The starting design is a 65-residue minibinder set against a MIF4G-like type 1 domain-containing protein from Bilateria.

Target sequence: MIIYGQHNIYSFRLFDYTDCPEGPILPGAHSIERFLIEEHLHSIIEMYHLERKDCAAHLLNFPYKLKIPLEYCIVEVIFAELLHMPTPRYLEIAYGAILIELCKLQPSTMPQVLAQATEMLFMRIDSMNVSCFDRFVNWFSYHLSNFQFRWSWEDWDSCLTLDEDHPKPKFIRETMLKCMRYAYYLKMC

Starting binder sequence: MFFEFNREERIRSLKGLLKIVQYAKDYFVKLSSDEGDPEMAKVAQDFFSEIYDTFKKILDEVEAQ

Predicted starting complex, target first:
């Protein structure tokens, strides 16, 4: 069971069928169906990662989208590439930009799936290597800065009483620090 | 946005954000002061105070609806 930091992007798993709402079933983690879906989604990102709007549109236009929980598949594939070892598969900023476009195109579903992924990564943050931790901070701070800090912050209130060296409050502080630096940089530019 | 929040959800989110902003402010102001960097301590103080006040105003407006 390996959550993050995989050298093989097909070994990364974030969701299983129990995480998805009732409806189309997420194929099993080791099924040929799951592999073929992920291979196709990875190919779309390979082709379009520098064109965030085209990439998001092609991902959402995936054939058989009515037979699978597509948004879960897309988000898992994107995080598999972002958290790839030793480095992200493509430019780190491209993944954040693609996720923003996905949320714009599917505002009723994509933000909820992305929030669920974020919570699952946060709950396992103590297992994350330093490089993947930093990428997760960078992505989350970028996303928040583009969406007016809208997040279920009340769910993380209890983390603030943990030891300051605990990865959860550290993640929260590093996220806030990165957001401060973005705001400072934009003012000076 | 991550979420479309109803009024009650927005209020809970904003209250949580204010706690987190205060926590970050206290931490980075102290850290910068302890490292002998009063300019960075002031930058952290000013930034997090501005963010706090901005979202406090929004919370007050939402609660008044």
């Amino acid at each position: 069971m390996i959550i993050y930091g995989q050298h093989n992007i097909y070994s990364f798993r974030l969701f299983d069928y129990t995480d998805c709402p009732e409806g189309p079933i997420l194929p099993g983690a080791h099924s040929i169906e799951r592999f073929l879906i992920e291979e196709h989604l990875h190919s779309i990102i390979e082709m379009y990662h520098l064109e965030r709007k085209d990439c998001a549109a092609h991902l959402l236009n995936f054939p058989y989208k009515l037979k699978i929980p597509l948004e879960y598949c897309i988000v898992e594939v994107i995080f598999a590439e972002l958290l790839h070892m030793p480095t992200p598969r493509y430019l780190e900023i491209a993944y954040g930009a693609i996720l923003i476009e996905l949320c714009k195109l599917q505002p009723s579903t994509m933000p909820q799936v992305l929030a669920q992924a974020t919570e699952m990564l946060f709950m396992r943050i103590d297992s994350m290597n330093v490089s993947c931790f930093d990428r997760f901070v960078n992505w989350f701070s970028y996303h928040l800065s583009n969406f007016q800090f809208r997040w279920s912050w009340e769910d993380w209130d209890s983390c603030l009483t943990l030891d300051e060296d605990h990865p959860k409050p550290k993640f929260i502080r590093e996220t806030m620090l990165k957001c401060m630096r973005y705001a400072y940089y934009l003012k000076m530019c | 946005m991550f979420f479309e929040f109803n009024r009650e959800e927005r209020i809970r989110s904003l209250k949580g954000l204010l706690k987190i902003v205060q926590y970050a402010k206290d931490y980075f102001v102290k850290l910068s002061s302890d490292e002998g960097d009063p300019e960075m301590a002031k930058v952290a103080q000013d930034f997090f105070s501005e963010i706090y006040d901005t979202f406090k105003k929004i919370l007050d407006e939402v609660e008044a609806q």

All structures and outcomes here are computed, and none has been confirmed by experiment. Residues numbered above 100 belong to the target, and the rest to the binder.

The binder lays two helices on the target. Along the first, Leu17, Ile20, Tyr23, Ala24, Tyr27 and Phe28 cover a surface that includes target Phe149, Trp153, Leu160, Arg173, Met176 and Leu177. From the second, Phe47 and Phe48 settle around target Met180, while Phe55 meets Phe149. The binder's N-terminal loop rests on target Ala115 and Trp151. Each trial mutates the best design so far, the incumbent, and its mutations carry forward only if the variant ranks higher.

Problem. Is Arg10Tyr/Phe48Met predicted to weaken or strengthen the binder's association with the target?

Solution. It weakens the modelled association. Tyr10 packs against target Arg150, removing a pairing of like charges. Met48 keeps the phenylalanine's contact with target Met180 but loses Met176, and neighbouring Phe47 leaves Ala183. This trial alone cannot assign the loss to either mutation.

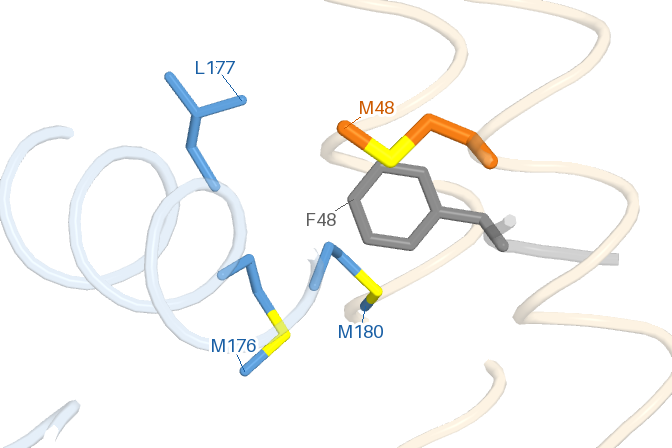
Phe48Met beside target Met176, Leu177 and Met180, with the old side chain gray, the new one orange and target residues blue. Each close-up shows one of several predicted models, with close polar atoms joined by dashes; the discussion ignores those that don't recur across predictions.

Problem. Does Tyr23Leu improve predicted binding?

Solution. No, it is a large regression. On the first helix, Tyr23 lies against target Leu160 and Arg173 and hydrogen-bonds to the arginine. Leucine retains only Leu160. Shorter and without a hydroxyl, it probably cannot replace the tyrosine's hold on Arg173.

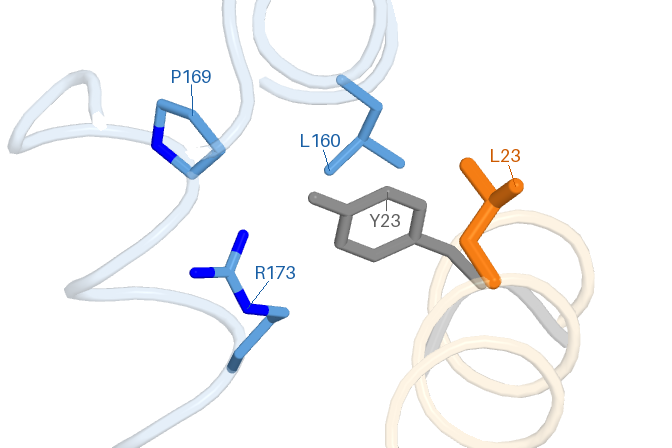
Tyr23Leu with target Leu160, Pro169 and Arg173.

Problem. Would you keep Phe5Tyr/Phe48Met or drop it?

Solution. Either way; predicted binding hardly shifts, so the incumbent stays. Loop residue 5 trades packing on target Trp151 for a hydrogen bond to Gln112, and binder Met1 picks up Gln112 and Ser152. Met48 again loses target Met176. Either that loss costs little or the loop's new contacts offset it.

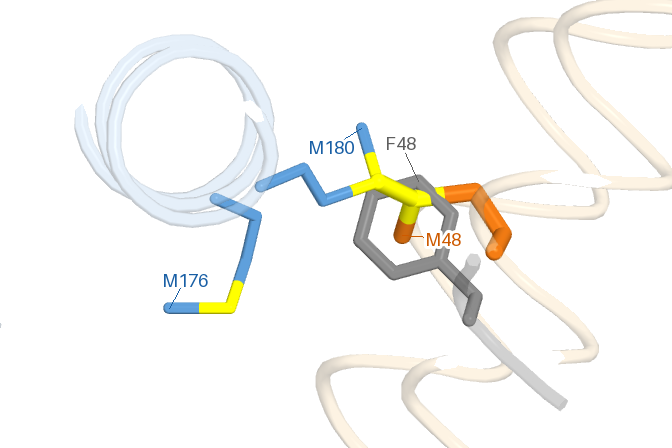
Phe48Met with target Met176 and Met180.

Problem. Is predicted binding diminished in the Gly16His variant?

Solution. Yes, it is diminished. Gly16, on the first helix, only grazes target Trp153, Glu154 and Asp157. Histidine presses against them and hydrogen-bonds to Asp157, but binder Ile20 loses Ile172 and Phe47 loses Ala183. The ring may be too bulky for a spot so close to the target.

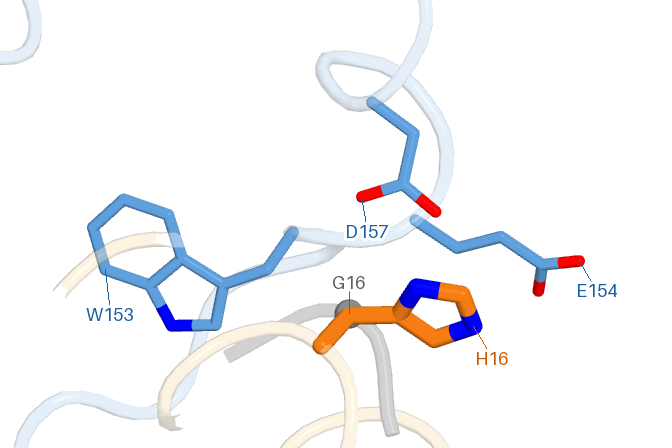
Gly16His with target Trp153, Glu154 and Asp157.

Problem. Should Glu50Arg be considered a downgrade from the incumbent?

Solution. No, the prediction is essentially a lateral move, and Glu50 stays. Its salt bridge from the second helix to target Lys187 gives way to neighbouring positive charges. Since even a charge reversal is tolerated, this pairing seems to contribute little.

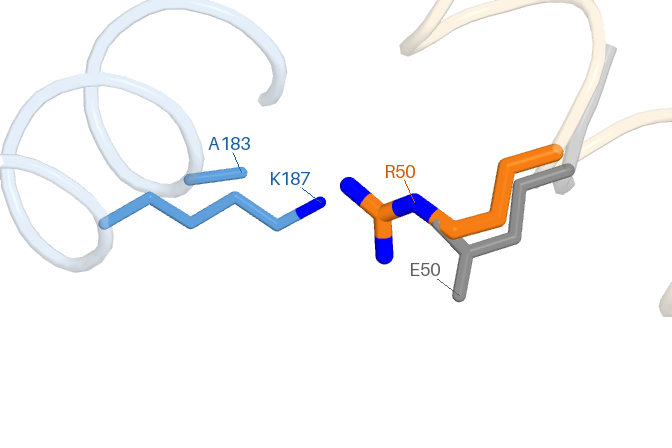
Glu50Arg with target Ala183 and Lys187.

Problem. Does Phe28Arg weaken or strengthen the modelled association?

Solution. It weakens it. Phe28, on the first helix, rests on target Arg173 and Leu177. Arginine gives up both and brings its positive charge near target Arg181. Lost nonpolar packing and charge repulsion probably outweigh the contacts gained by binder Phe48 and Ile51.

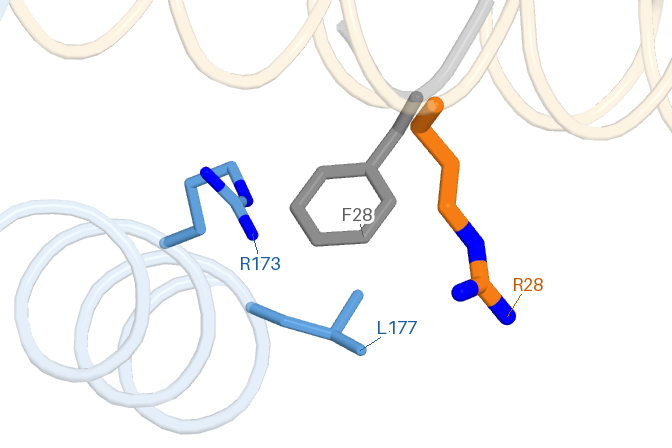
Phe28Arg with target Arg173 and Leu177.

Problem. Does Leu17Tyr represent an improvement in predicted binding?

Solution. No, it is a regression. Tyrosine preserves this first-helix position's contacts with target Phe149 and Trp153 and adds Met176, but binder Phe55 comes away from Phe149. A larger, more polar ring may fit poorly in a nonpolar space that suits leucine.

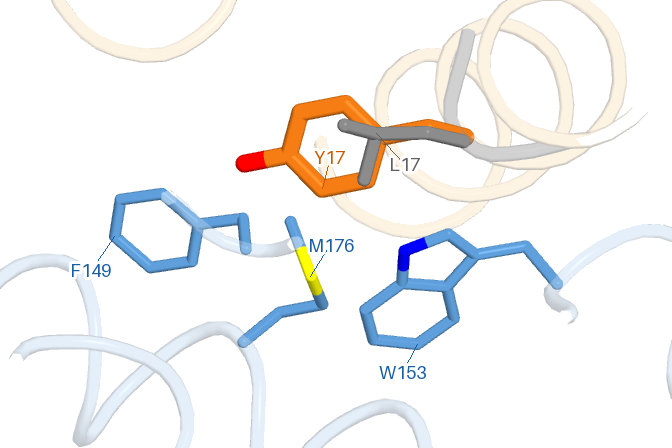
Leu17Tyr with target Phe149, Trp153 and Met176.

Problem. Would you keep Gly16Ala/Ile58Glu or drop it?

Solution. Keep it; predicted binding improves, and it becomes the incumbent. Ala16 nestles against target Trp153, Glu154 and Asp157, which glycine scarcely reaches, and binder Arg12 gains a salt bridge to Glu154. On the second helix, Glu58 just brushes target Arg150, whereas isoleucine has no steady partner. A helix-favoring methyl group in a small gap and an acid near a positive charge could each help, but their effects are not separated.

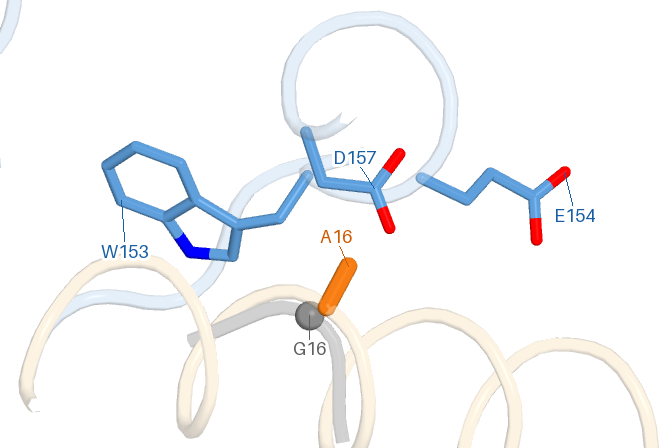
Gly16Ala with target Trp153, Glu154 and Asp157.

Problem. Is computed binding diminished in the Ala16Leu/Phe47Trp variant?

Solution. Yes, sharply. Leu16 touches the same target residues as alanine, and Trp47, like phenylalanine, covers Cys179, Met180 and Ala183. However, binder Arg12 and Ile20 lose their packing against Glu154 and Asp157, respectively. Both mutations add bulk, so crowding at either site is plausible.

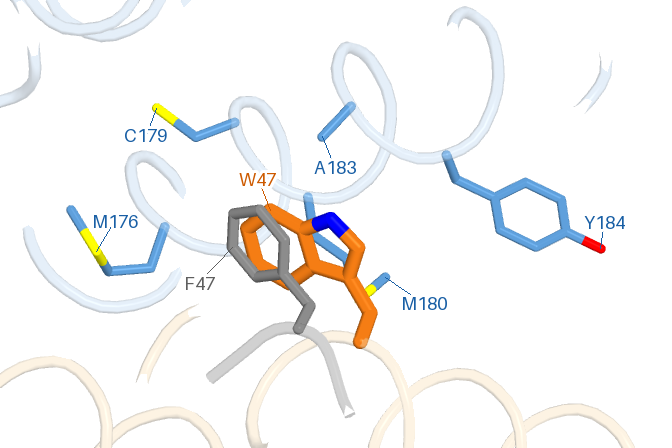
Phe47Trp with target Met176, Cys179, Met180, Ala183 and Tyr184.

Problem. We would like to know whether Phe48Tyr/Phe55Leu is a downgrade from the incumbent.

Solution. Yes, it is a predicted downgrade. Tyr48 holds target Met180 but lets go of Met176, and Leu55 no longer reaches Phe149. Binder Phe47 also loses Cys179. Thinner nonpolar packing along the second helix is a likely cause, despite new contacts from binder Met1, though neither mutation can be singled out.

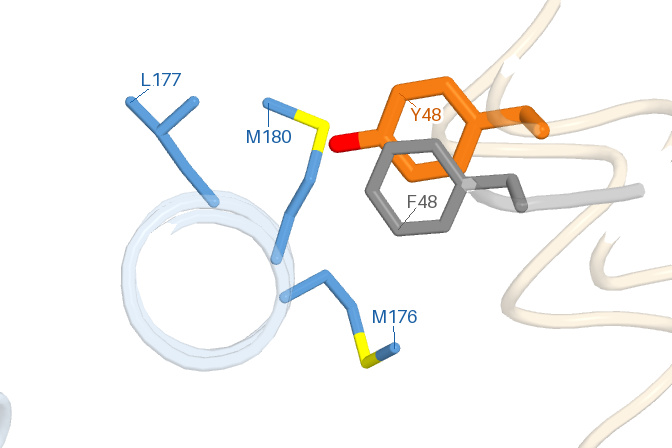
Phe48Tyr with target Met176, Leu177 and Met180.

Problem. Is Phe3Gln/Met40Ile expected to weaken or strengthen the association?

Solution. It is expected to weaken it. In the incumbent's loop, Phe3 lies on target Gln112 and Ala115, while glutamine only skims Pro111 and Gln112. On the second helix, Ile40 gives up methionine's faint contact with target Met180. The salt bridge from binder Arg12 to Glu154 also disappears, while one forms from Glu50 to Lys187. The contacts leave open which change matters.

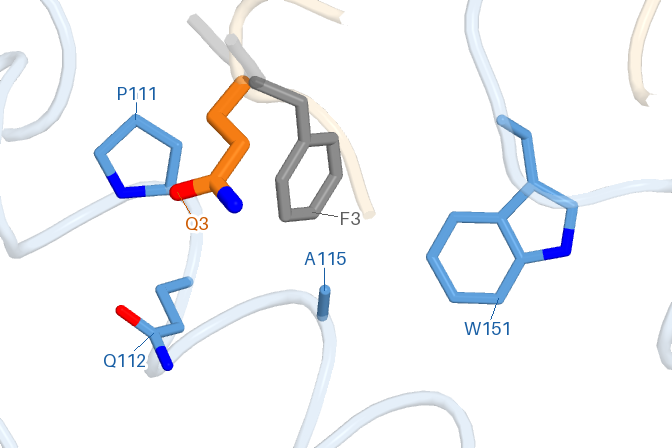
Phe3Gln with target Pro111, Gln112, Ala115 and Trp151.

Problem. Does Phe3Tyr improve predicted binding?

Solution. No, it is neither better nor worse, and the incumbent stands. Tyrosine reduces the packing on target Gln112 and Ala115 to a glancing contact with Gln112, and Arg12 again loses its salt bridge. Neither feature therefore looks essential.

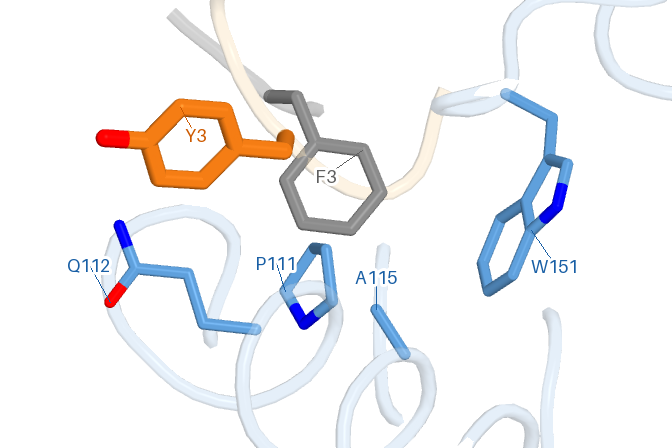
Phe3Tyr with target Pro111, Gln112, Ala115 and Trp151.

Problem. Would you keep Lys19Ala or drop it?

Solution. Keep it; modelled binding improves, making this the incumbent. The first helix loses a salt bridge to target Asp157, and alanine sits only lightly against Asp157 and Leu160. Elsewhere, binder Ser13 gains a hydrogen bond to the Trp153 backbone, Tyr27 gains one to Glu164, and Ile20 exchanges Leu160 for Trp156. The smaller side chain may let the helix seat itself better.

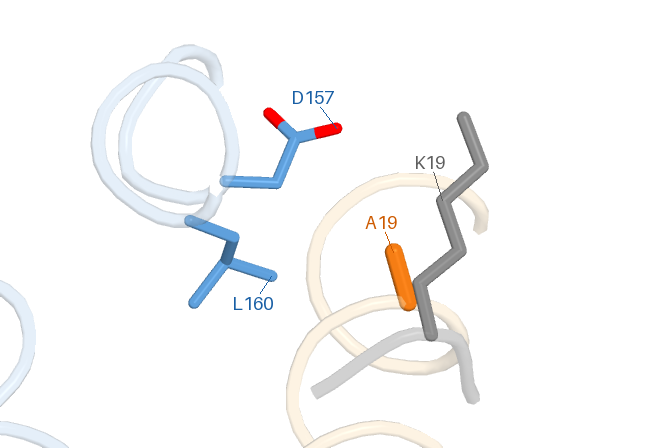
Lys19Ala with target Asp157 and Leu160.

Problem. Is predicted binding diminished in the Ile20Ala/Phe48Tyr variant?

Solution. Yes, greatly. Ile20 fits against target Trp153, Trp156 and Asp157, whereas alanine makes only marginal contacts. Tyr48 keeps Met176, loses Met180 and hydrogen-bonds to the Leu177 backbone. The binder shifts on the target, and its Arg12 parts from Glu154. A hollow beneath the first helix could explain this, but the tyrosine may share the blame.

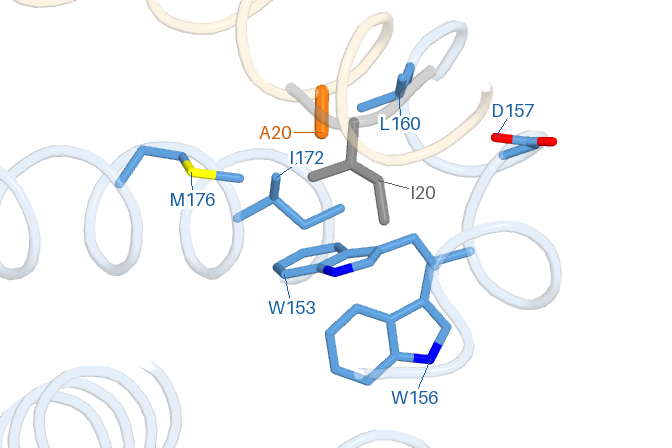
Ile20Ala with target Trp153, Trp156, Asp157, Leu160, Ile172 and Met176.

Problem. Should Leu17His count as a downgrade from the incumbent?

Solution. Yes, it is a computed downgrade. Leucine here touches target Trp153, and histidine keeps that contact, adds Phe149 and hydrogen-bonds to Trp153. These gains do not explain the result. As with tyrosine, a polar ring may be costly to bury among the target's aromatic side chains.

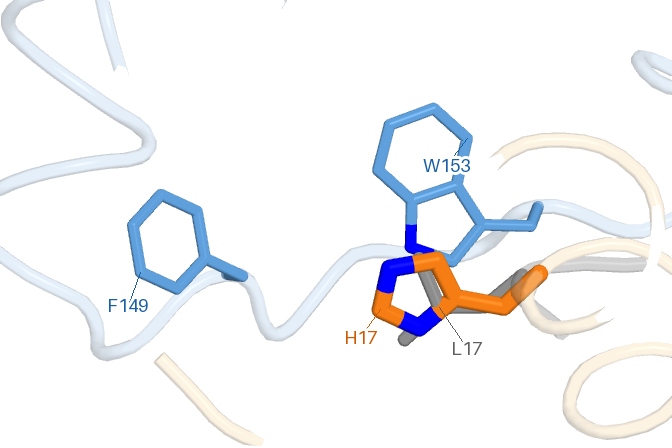
Leu17His with target Phe149 and Trp153.

Problem. Does Ala16Asn/Phe55Ile weaken or strengthen the predicted association?

Solution. It weakens it severely. Asn16 retains alanine's packing on target Trp153 and Asp157 and adds a hydrogen bond to the Trp153 backbone, but binder Arg12 and Ile20 lose packing, as they do with Leu16. Ile55 loses target Phe149. Crowding at position 16, the missing ring at 55, or both may be responsible.

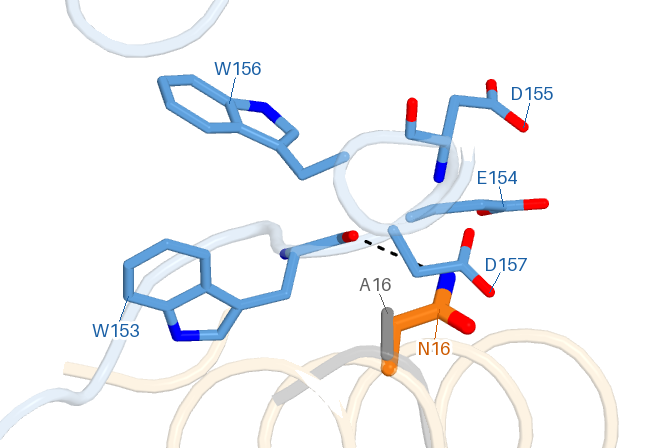
Ala16Asn with target residues Trp153 through Asp157.

Problem. Does Phe3Asn/Phe5Leu represent an improvement in modelled binding?

Solution. No, it is about level, so the incumbent remains. Phe3 contacts target Pro111, Gln112, Ala115 and Ser152, and Phe5 contacts Ser152, while neither replacement finds a lasting partner. Binder Phe2 moves onto Trp151. The loop appears adaptable, with little depending on these particular rings.

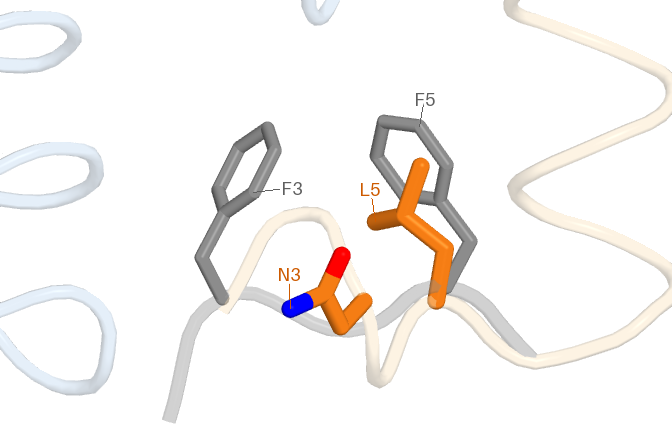
Phe3Asn/Phe5Leu, with the old binder laid onto the new pose and no target residue near enough to draw.

Problem. Would you keep Phe2Asp/Ser32Phe or drop it?

Solution. Keep it; predicted binding improves, and it replaces the incumbent. Neither original residue has a steady target contact. Asp2, in the loop, just grazes target Pro107, while Phe32, on the first helix, packs against Met180. Extra nonpolar cover for that methionine is a plausible reason, although neither mutation is tested alone.

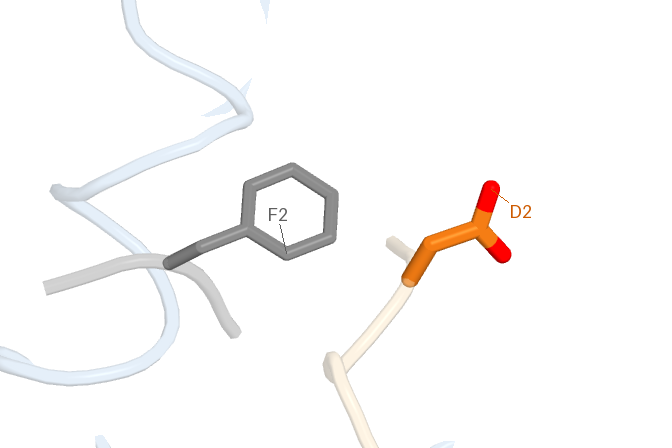
Phe2Asp, with the old binder laid onto the new pose and no target residue near enough to draw.

The best design of the series carries Phe2Asp/Gly16Ala/Lys19Ala/Ser32Phe/Ile58Glu. It ranks far above the start, and its interface is predicted with confidence.

Final binder sequence: MDFEFNREERIRSLKALLAIVQYAKDYFVKLFSDEGDPEMAKVAQDFFSEIYDTFKKELDEVEAQ

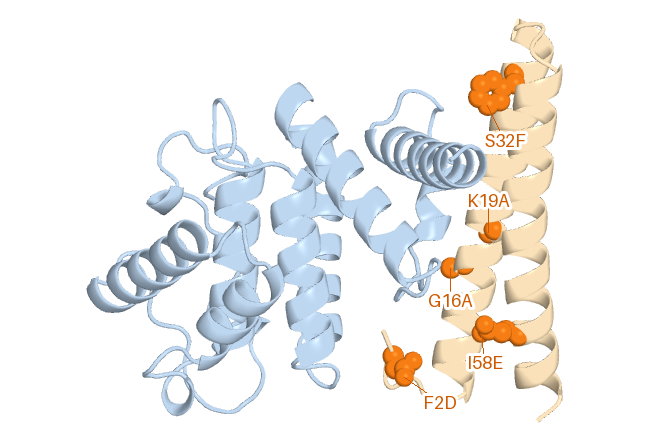
The final complex, with the target pale blue, the binder pale orange and side chains that differ from the start as orange spheres.

Against this target, the predictions favor a closely fitted, mostly nonpolar face. On the binder's first helix, single mutations support leucine at 17 against target Trp153, tyrosine at 23 to pack on and hydrogen-bond with Arg173, and phenylalanine at 28 over Arg173 and Leu177. Where this helix passes target Trp153 and Asp157, small side chains fare best, with alanine at both 16 and 19.

Paired mutations give less direct support to Ile20 against target Trp153 and Trp156, to Phe32, Phe47 and Phe48 around Met180, and to Phe55 on Phe149. The same holds for Glu58, which forms a salt bridge with target Arg150 in the final model. Binder positions 3, 5 and 50 allow some latitude.

The predictions argue against bulk at binder position 16, polar rings at 17, a positive charge at 28, and trimming the large side chains that carry the interface. They also favor fit over any single added polar contact: several variants gain a hydrogen bond and rank lower, while Lys19Ala gives up a salt bridge and ranks higher.